Client: My target is an MftR C-terminal domain-containing protein from Anaeromyxobacter: MLDAVMIGGRELRPAPLTLRGIHALMKAGHVSKLPGYAELPDHEQLVLMVGFVAAALGVEESWLWDNVGVADFDALRRLFEGVLLASRLVGEKPEPGEAVSR

My starting antibody Fv is: VH: EVQLVESGGGLVQPGGSLRLSCAASGFTFSDYLMNWVRQAPGKGLEWVSYIWPDGSYIYYADSVKGRFTISRDNAKNSLYLQMNSLRAEDTAVYYCARRSRGDGGLIYIEGFAYWGQGTLVTVSS VL: DIVMTQSPLSLPVTPGEPASISCRSSQSLGPFSPFTYLDWYLQKPGQSPQLLIYLVSNRYSGVPDRFSGSGSGTDFTLKISRVEAEDVGVYYCMQLGRPTTFGQGTRLEIK

Computed backbone of the complex, before any changes:
């Protein structure tokens, strides 16, 4: 189970995306950017991170923008990782058909 | 099976142009971010450029910006590199490369798992 | 650009002995990413590069367990617990980003 973090006096816990969350991310154009996240410009990485965390946890994006300080970036990154893992958006093994025999 | 086959290399004079192609098969090409990586004879690897699946993000190494144009045709499963204003230092084997994704995931977590055999570009008088 | 600096650049090894290759980045990797995209590649003589290690420490499918990666921050290491003849080639570290950059390479040779 992924650990909760404290940001802005709130305890935030990673959670899987729901259909409502996915729909919000699709409308914002964020889902199509997720596969190449590492290759996005830094500011776009931040936007996606905030968007995914907000959508998964049911918190307002504006609250995150206003309450996550530079000192909280590590906590925000951990939440984002937790959201991706809980939603099974990051595989643990090579894609089927791409694996080299072991 | 995933296959990447580069072509279009050859001998060209400085200031000249050349267009490289990479033919892809064995996977849904339009789902993948694609890269060009080059290697000068006897030298190390140098990343050149990438292009996103839908072409929405393109980025170049500083050494080629303004001279090289990466593109793709998803209907033809092909990646391209248009090289203009070629210089002697562009002499290299050019590889196309694809990242891999984890099982069931959307994010590319593995590096360049698939490489073509390369095509040689020689820029010389 | 993030500069990746490898050492040593040449590494002669007796078969059966361990080998260790260092890779240092000019700055921390991926400040806005949940993962550290630090890879290791081997280019055997006359071949295209092949992926060995991704995300610092994960072996790609089919890579022998004598290869291991570690590190954090700016310092990363590839270790080969017992070098075999087929391990000869040039090893590269790479960080994935904008731009993606490789180390200079470490040529591993059998003494």
């Amino acid at each position: 189970m992924l650990d909760a973090v404290m940001i802005g006096g709130r305890e935030l816990r990673p959670a899987p995306l729901t259909l409502r969350g996915i729909h919000a991310l699709m409308k914002a154009g964020h889902v199509s950017k997720l596969p190449g996240y590492a290759e996005l410009p830094d500011h776009e990485q931040l936007v996606l991170m905030v968007g995914f965390v907000a959508a998964a946890l049911g918190v307002e994006e504006s609250w995150l923008w206003d309450n996550v300080g530079v000192a909280d970036f590590d906590a925000l990154r951990r939440l984002f990782e937790g959201v991706l893992l809980a939603s099974r958006l990051v595989g643990e093994k090579p894609e089927p058909g791409e694996a080299v025999s072991r | 099976e995933v296959q990447l086959v580069e072509s279009g290399g050859g001998l060209v004079q400085p200031g000249g142009s050349l267009r490289l192609s990479c033919a892809a098969s064995g996977f849904t090409f339009s789902d993948y971010l694609m890269n060009w990586v080059r290697q000068a004879p006897g030298k190390g690897l140098e990343w050149v450029s990438y292009i996103w699946p839908d072409g929405s993000y393109i980025y170049y190494a500083d050494s080629v910006k303004g001279r090289f144009t990466i593109s793709r045709d998803n209907a033809k499963n092909s990646l391209y590199l248009q090289m203009n204003s070629l210089r002697a230092e562009d002499t290299a084997v050019y590889y196309c490369a694809r990242r891999s994704r984890g099982d069931g995931g959307l994010i590319y977590i593995e590096g360049f798992a698939y490489w073509g055999q390369g095509t040689l570009v020689t820029v010389s008088s | 650009d993030i500069v990746m600096t490898q050492s040593p650049l040449s590494l002669p090894v007796t078969p059966g002995e361990p080998a260790s290759i260092s890779c240092r980045s000019s700055q921390s990797l991926g400040p806005f990413s949940p993962f550290t995209y630090l890879d290791w590649y081997l280019q055997k003589p006359g071949q295209s590069p092949q992926l060995l290690i991704y995300l610092v420490s994960n072996r790609y499918s089919g890579v022998p367990d004598r290869f291991s990666g570690s590190g954090s921050g700016t310092d990363f290491t590839l270790k080969i617990s017992r070098v075999e003849a087929e391990d000869v080639g040039v090893y590269y570290c790479m960080q994935l980003g904008r731009p993606t950059t490789f180390g200079q390479g470490t040529r591993l040779e059998i003494k």

Where does it sit?

Consultant: It covers the target loop from P35 to P41, neighbouring helices, and a second loop around L89 and V90. Binder residues are labelled heavy or light and numbered sequentially along each chain. All structures and outcomes here are computed predictions, not measurements.

Client: What effect do light Y37W and light L96F have together?

Consultant: Predicted binding suffers greatly. Light Y37 rests on target A38 and light L96 on target E39, while the variant has no reliable pose. Larger rings may crowd that loop, but neither change can be singled out.

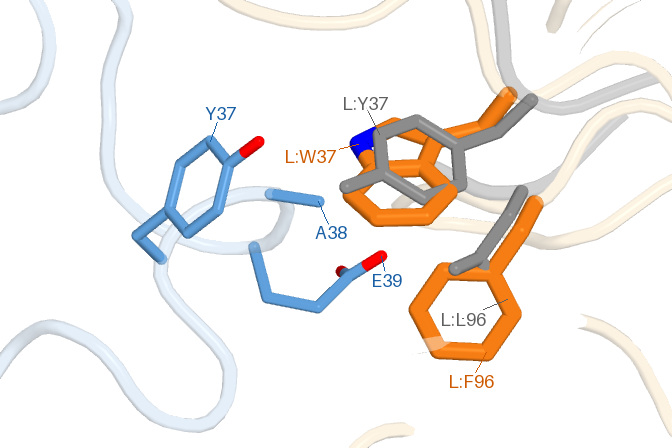
Light L96F and Y37W by target Y37, A38 and E39, with old side chains gray, new ones orange and target residues blue. The close-ups each come from a single predicted structure, whose polar contacts are dashed; the text goes by what most predictions agree on, which may be fewer bonds.

Client: Does light R98M improve binding?

Consultant: No, predicted binding worsens. The arginine hydrogen-bonds to target E39's backbone and lies against L40 and P41. Methionine gives no dependable pose, perhaps because it lacks arginine's charge and hydrogen-bond donors.

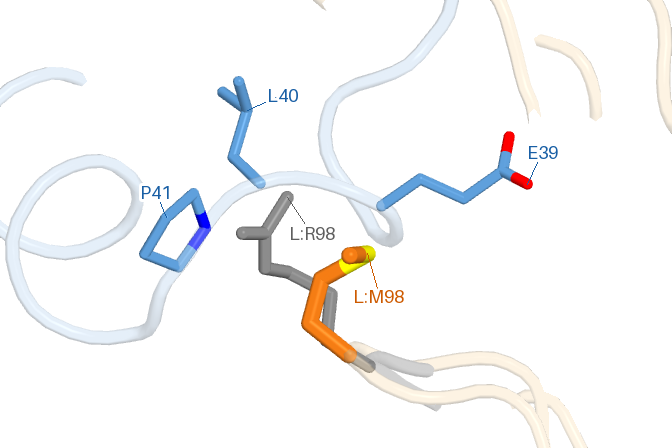
Light R98M beside target E39, L40 and P41.

Client: How does heavy D103Y rank against the working design?

Consultant: About level in the predictions, so we keep the start. Beyond aspartate's contact with target K93, tyrosine adds a backbone hydrogen bond there and reaches P94 and E95. Lost contacts with target E39 and K33 may offset this.

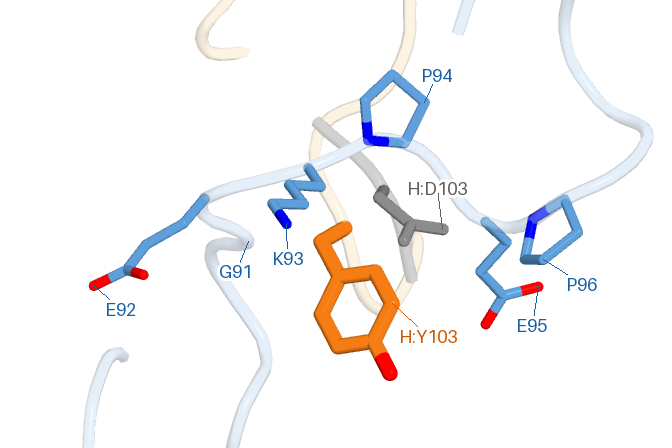
Heavy D103Y along target G91 to P96.

Client: Would heavy L33R strengthen binding?

Consultant: No, it is expected to stay about the same. Leucine touches target E39; arginine forms a salt bridge with it and bonds to P35's backbone. But the pose shifts and heavy Y108 loses target P35, possibly cancelling the gain.

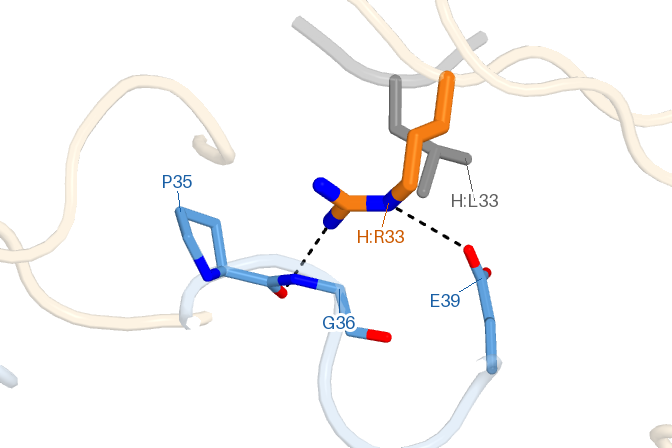
Heavy L33R near target P35, G36 and E39.

Client: What's the verdict on heavy R99N?

Consultant: Unfavourable, with weaker predicted binding. The arginine makes a salt bridge with target E39, which short, neutral asparagine cannot replace. That is a likely cause, though the variant's pose is uncertain.

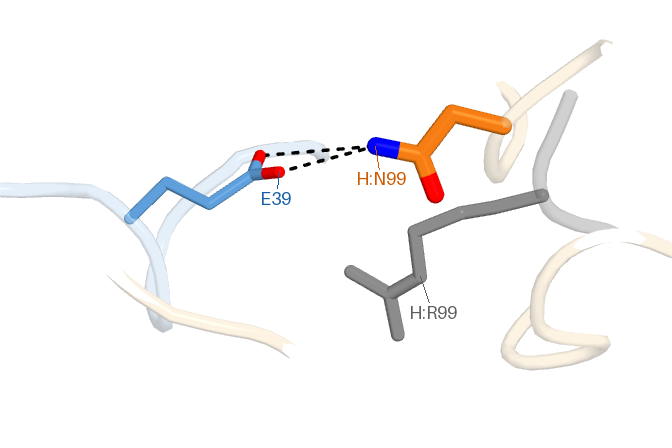
Heavy R99N beside target E39.

Client: Does the heavy G102S variant bind less well?

Consultant: No, about as well, as modelled. Glycine only grazes target G91 and K93, and serine finds no lasting contact, suggesting a peripheral position.

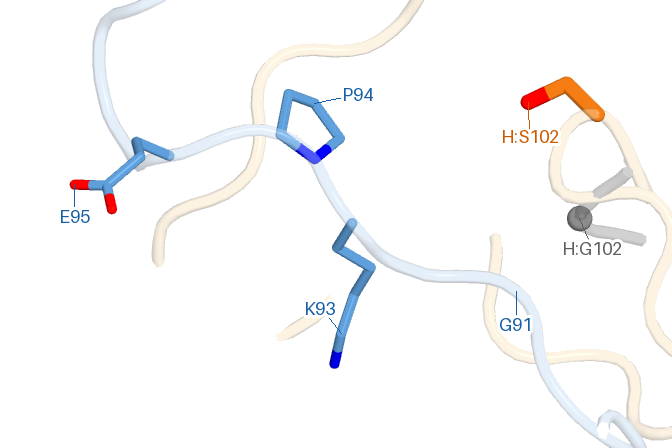
Heavy G102S near target G91, K93, P94 and E95.

Client: How would you characterise light F35H?

Consultant: Unfavourable: predicted binding suffers. Phenylalanine lies against target E81 and V90, while the variant cannot be placed reliably. The more polar histidine may suit that valine poorly.

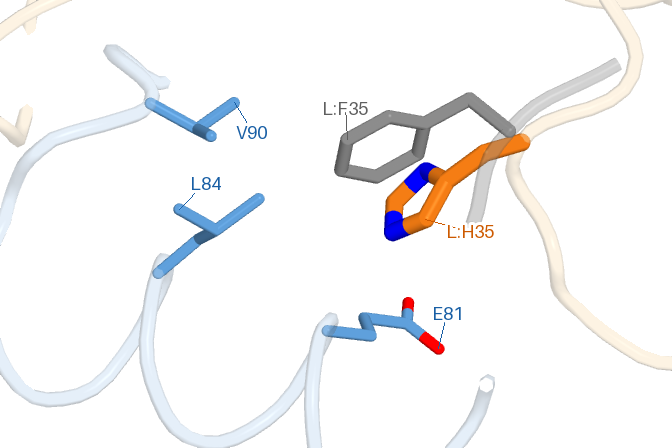
Light F35H, laid onto the earlier design's pose, near target E81, L84 and V90.

Client: Do heavy Y50D and heavy L106F together help?

Consultant: No, predicted binding is far worse. Heavy Y50 bonds to target E39's backbone and heavy L106 touches target L34 and L89; the variant has no trustworthy pose. Aspartate could repel target E39, or phenylalanine could crowd its site, but their effects cannot be separated.

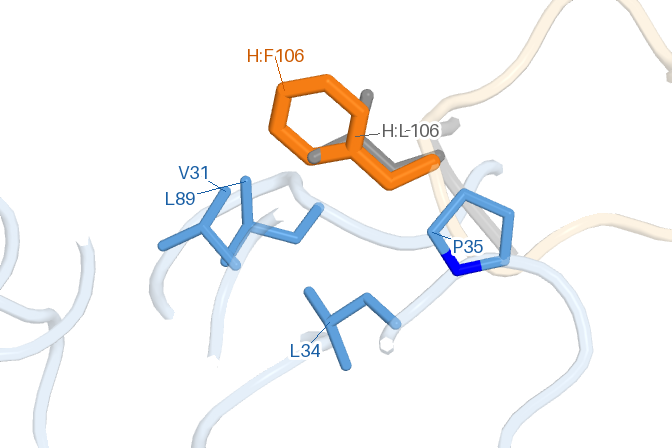
Heavy L106F among target V31, L34, P35 and L89.

Client: Where does heavy Y108S rank?

Consultant: Above the start in predicted binding, so it becomes the working design. Tyrosine covers target P35 and G36, with a backbone bond to P35; serine bonds to that backbone through its hydroxyl. Heavy R98 and R101 gain polar contacts with target E95, so the smaller residue may let CDR-H3 settle differently.

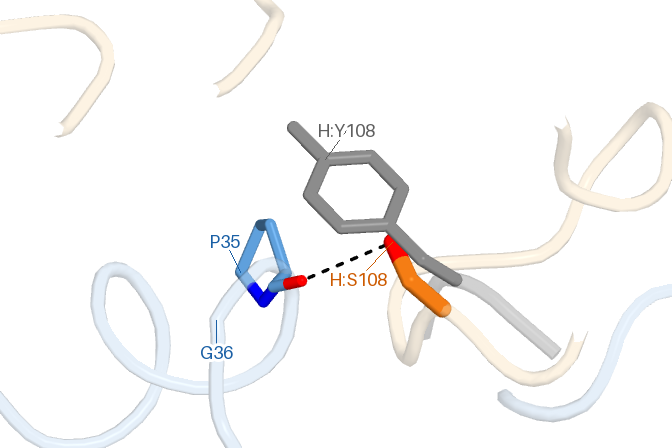
Heavy Y108S beside target P35 and G36.

Client: Would light Y37W alone make binding stronger?

Consultant: No, it is predicted to weaken. Either ring touches target A38, but with tryptophan the new contacts to target E95 disappear, as does heavy L106's with target L34. The extra bulk may disturb the fit elsewhere.

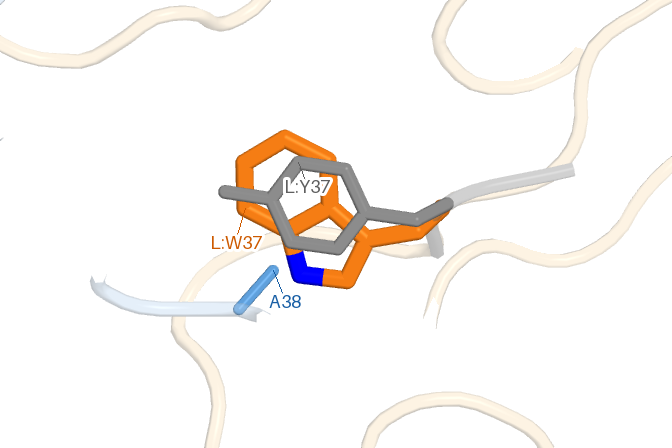
Light Y37W beside target A38.

Client: What's the verdict on heavy I109V with light S33N?

Consultant: Favourable: predicted binding improves, and both carry forward. Heavy V109 keeps isoleucine's contact with target V90. Light S33 merely brushes target Q45, whereas the longer asparagine hydrogen-bonds to it. That bond plausibly helps, but neither change is tested alone.

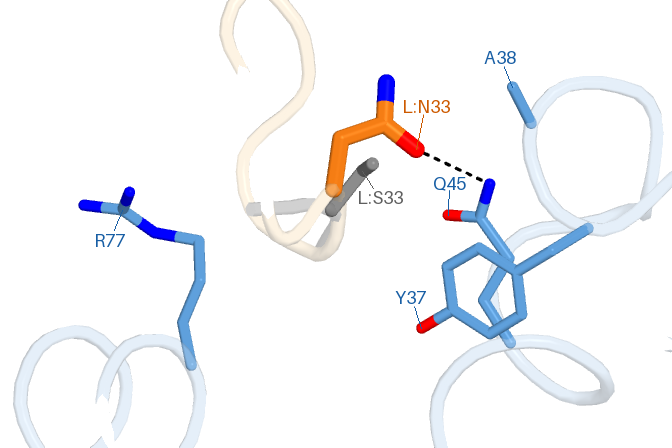
Light S33N near target Y37, A38, Q45 and R77.

Client: Does the heavy I107G variant bind less well than the working design?

Consultant: Yes, less well in the predictions. Glycine keeps the backbone bond to target L89 but loses isoleucine's packing against L34, Y37 and V90. This hydrophobic patch apparently needs filling.

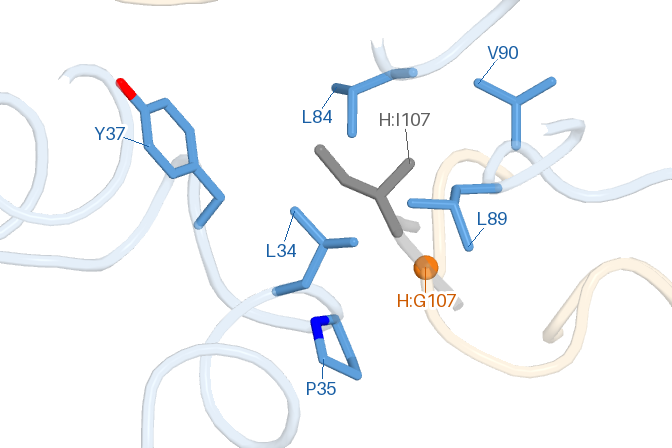
Heavy I107G among target L34, Y37, L84, L89 and V90.

Client: What is the effect of heavy S100V?

Consultant: Neutral: computed binding is essentially unaltered, and serine stays. It skims target E95 and E98, while valine holds no contact. The pose shifts, trading heavy L106's contact with target L34 and bond to L89 for packing at G91.

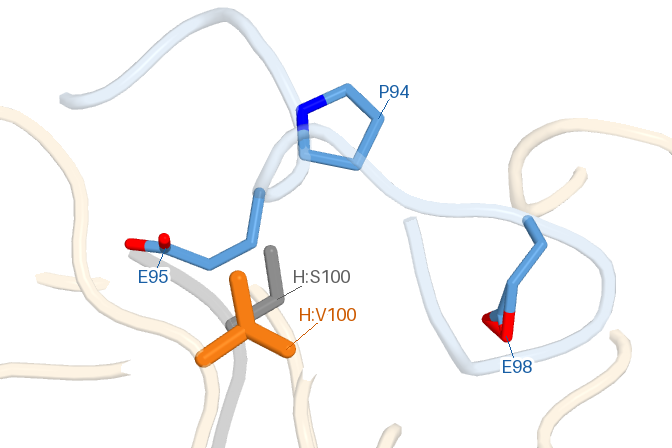
Heavy S100V near target P94, E95 and E98.

Client: Does heavy R101T improve binding?

Consultant: No, the prediction is roughly neutral, so it is not kept. Both residues bond to target E95 through their backbone, and threonine adds a side-chain bond. Such a bond may barely repay the cost of displacing water.

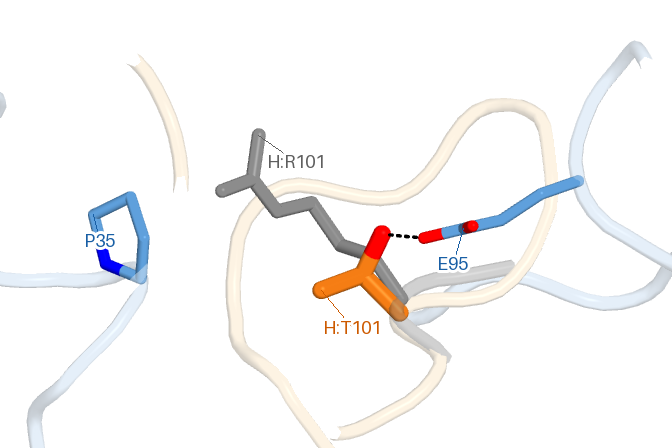
Heavy R101T with target P35 and E95.

Client: How should light R98F rank?

Consultant: Far below the working design, as modelled. Arginine here touches target P41; phenylalanine touches L40 as well, while heavy S108 loses its backbone bond to target P35. The contacts hardly explain so large a drop. Since methionine also fares worse, positive charge near target E39 and D42 may matter.

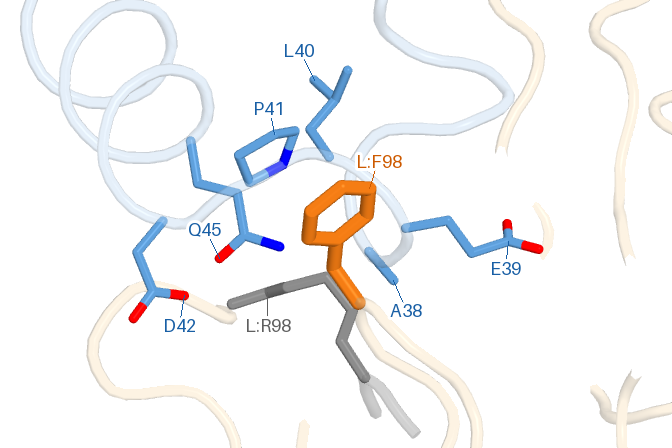
Light R98F along target A38 to D42 and Q45.

Client: With heavy L106N, would binding get stronger?

Consultant: Yes, it is predicted to, and the change joins the working design. Leucine touches target L34 and L89; asparagine leaves L34, lies against L89 and V90, and hydrogen-bonds to G91's backbone. Heavy D103 also gains a bond to target G91, suggesting that this stretch of backbone welcomes polar partners.

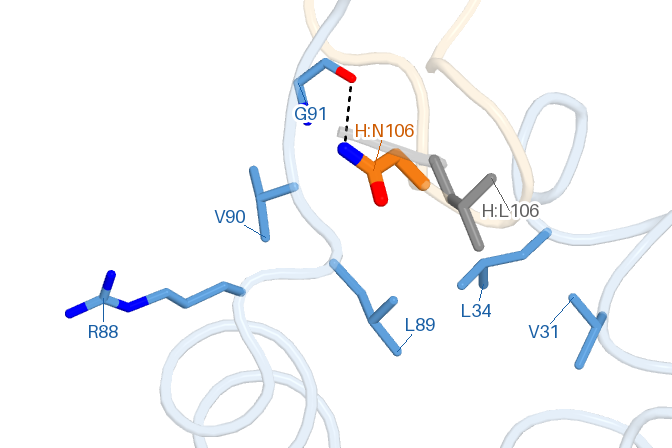
Heavy L106N near target V31, L34 and R88 to G91.

Client: And the verdict on light F32Q?

Consultant: Unfavourable, with far weaker predicted binding. Phenylalanine nestles among target D42, Q45, M49 and F73, and the variant has no convincing pose. Polar glutamine probably cannot replace a ring in this partly hydrophobic pocket.

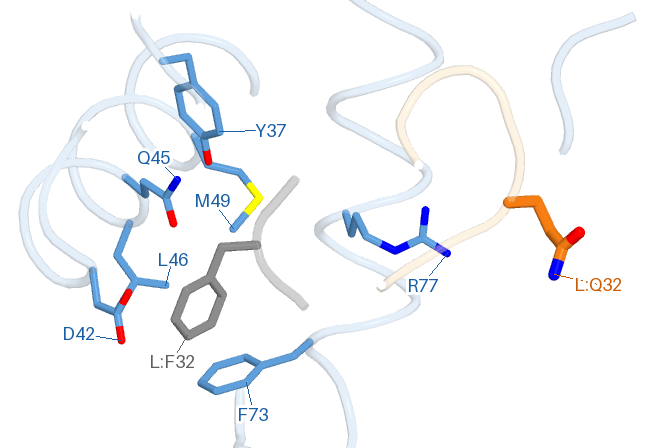
Light F32Q, laid onto the earlier design's pose, near target D42, Q45, M49 and F73.

Client: Which design is best overall?

Consultant: The one carrying heavy L106N, Y108S and I109V with light S33N, predicted to bind far better than the start: VH: EVQLVESGGGLVQPGGSLRLSCAASGFTFSDYLMNWVRQAPGKGLEWVSYIWPDGSYIYYADSVKGRFTISRDNAKNSLYLQMNSLRAEDTAVYYCARRSRGDGGNISVEGFAYWGQGTLVTVSS VL: DIVMTQSPLSLPVTPGEPASISCRSSQSLGPFNPFTYLDWYLQKPGQSPQLLIYLVSNRYSGVPDRFSGSGSGTDFTLKISRVEAEDVGVYYCMQLGRPTTFGQGTRLEIK

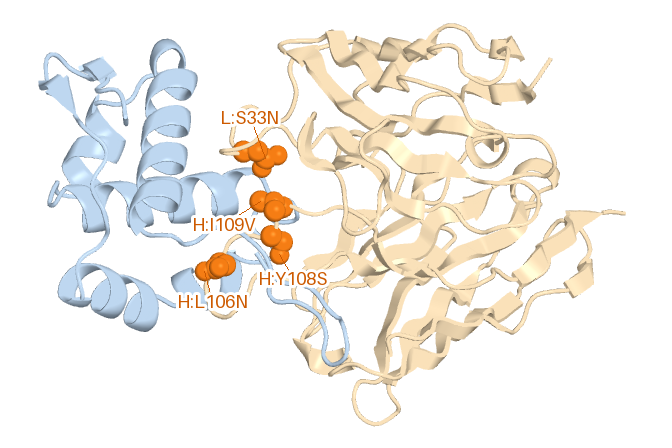
The final complex, with the target pale blue, the binder pale orange and side chains that differ from the start as orange spheres.

Client: What does this target want from a binder?

Consultant: The predictions favour positive charge around target E39 and D42, supplied by heavy R99 and light R98, with heavy Y50 and W52 bonding to the loop's backbone. They favour hydrophobic side chains at light F32, against target M49 and F73, and at light F35 and heavy I107, around target V90. Compact hydrogen-bonding residues suit heavy 106 and 108, facing the backbone of target G91 and P35. Light N33 and heavy V109 are supported only as a pair.

They argue against neutralising those two arginines, stripping the hydrophobic anchors or making them polar, and enlarging light Y37 to tryptophan. Extra contacts alone are not enough: those added at heavy 33, 101 and 103 bring no clear predicted gain.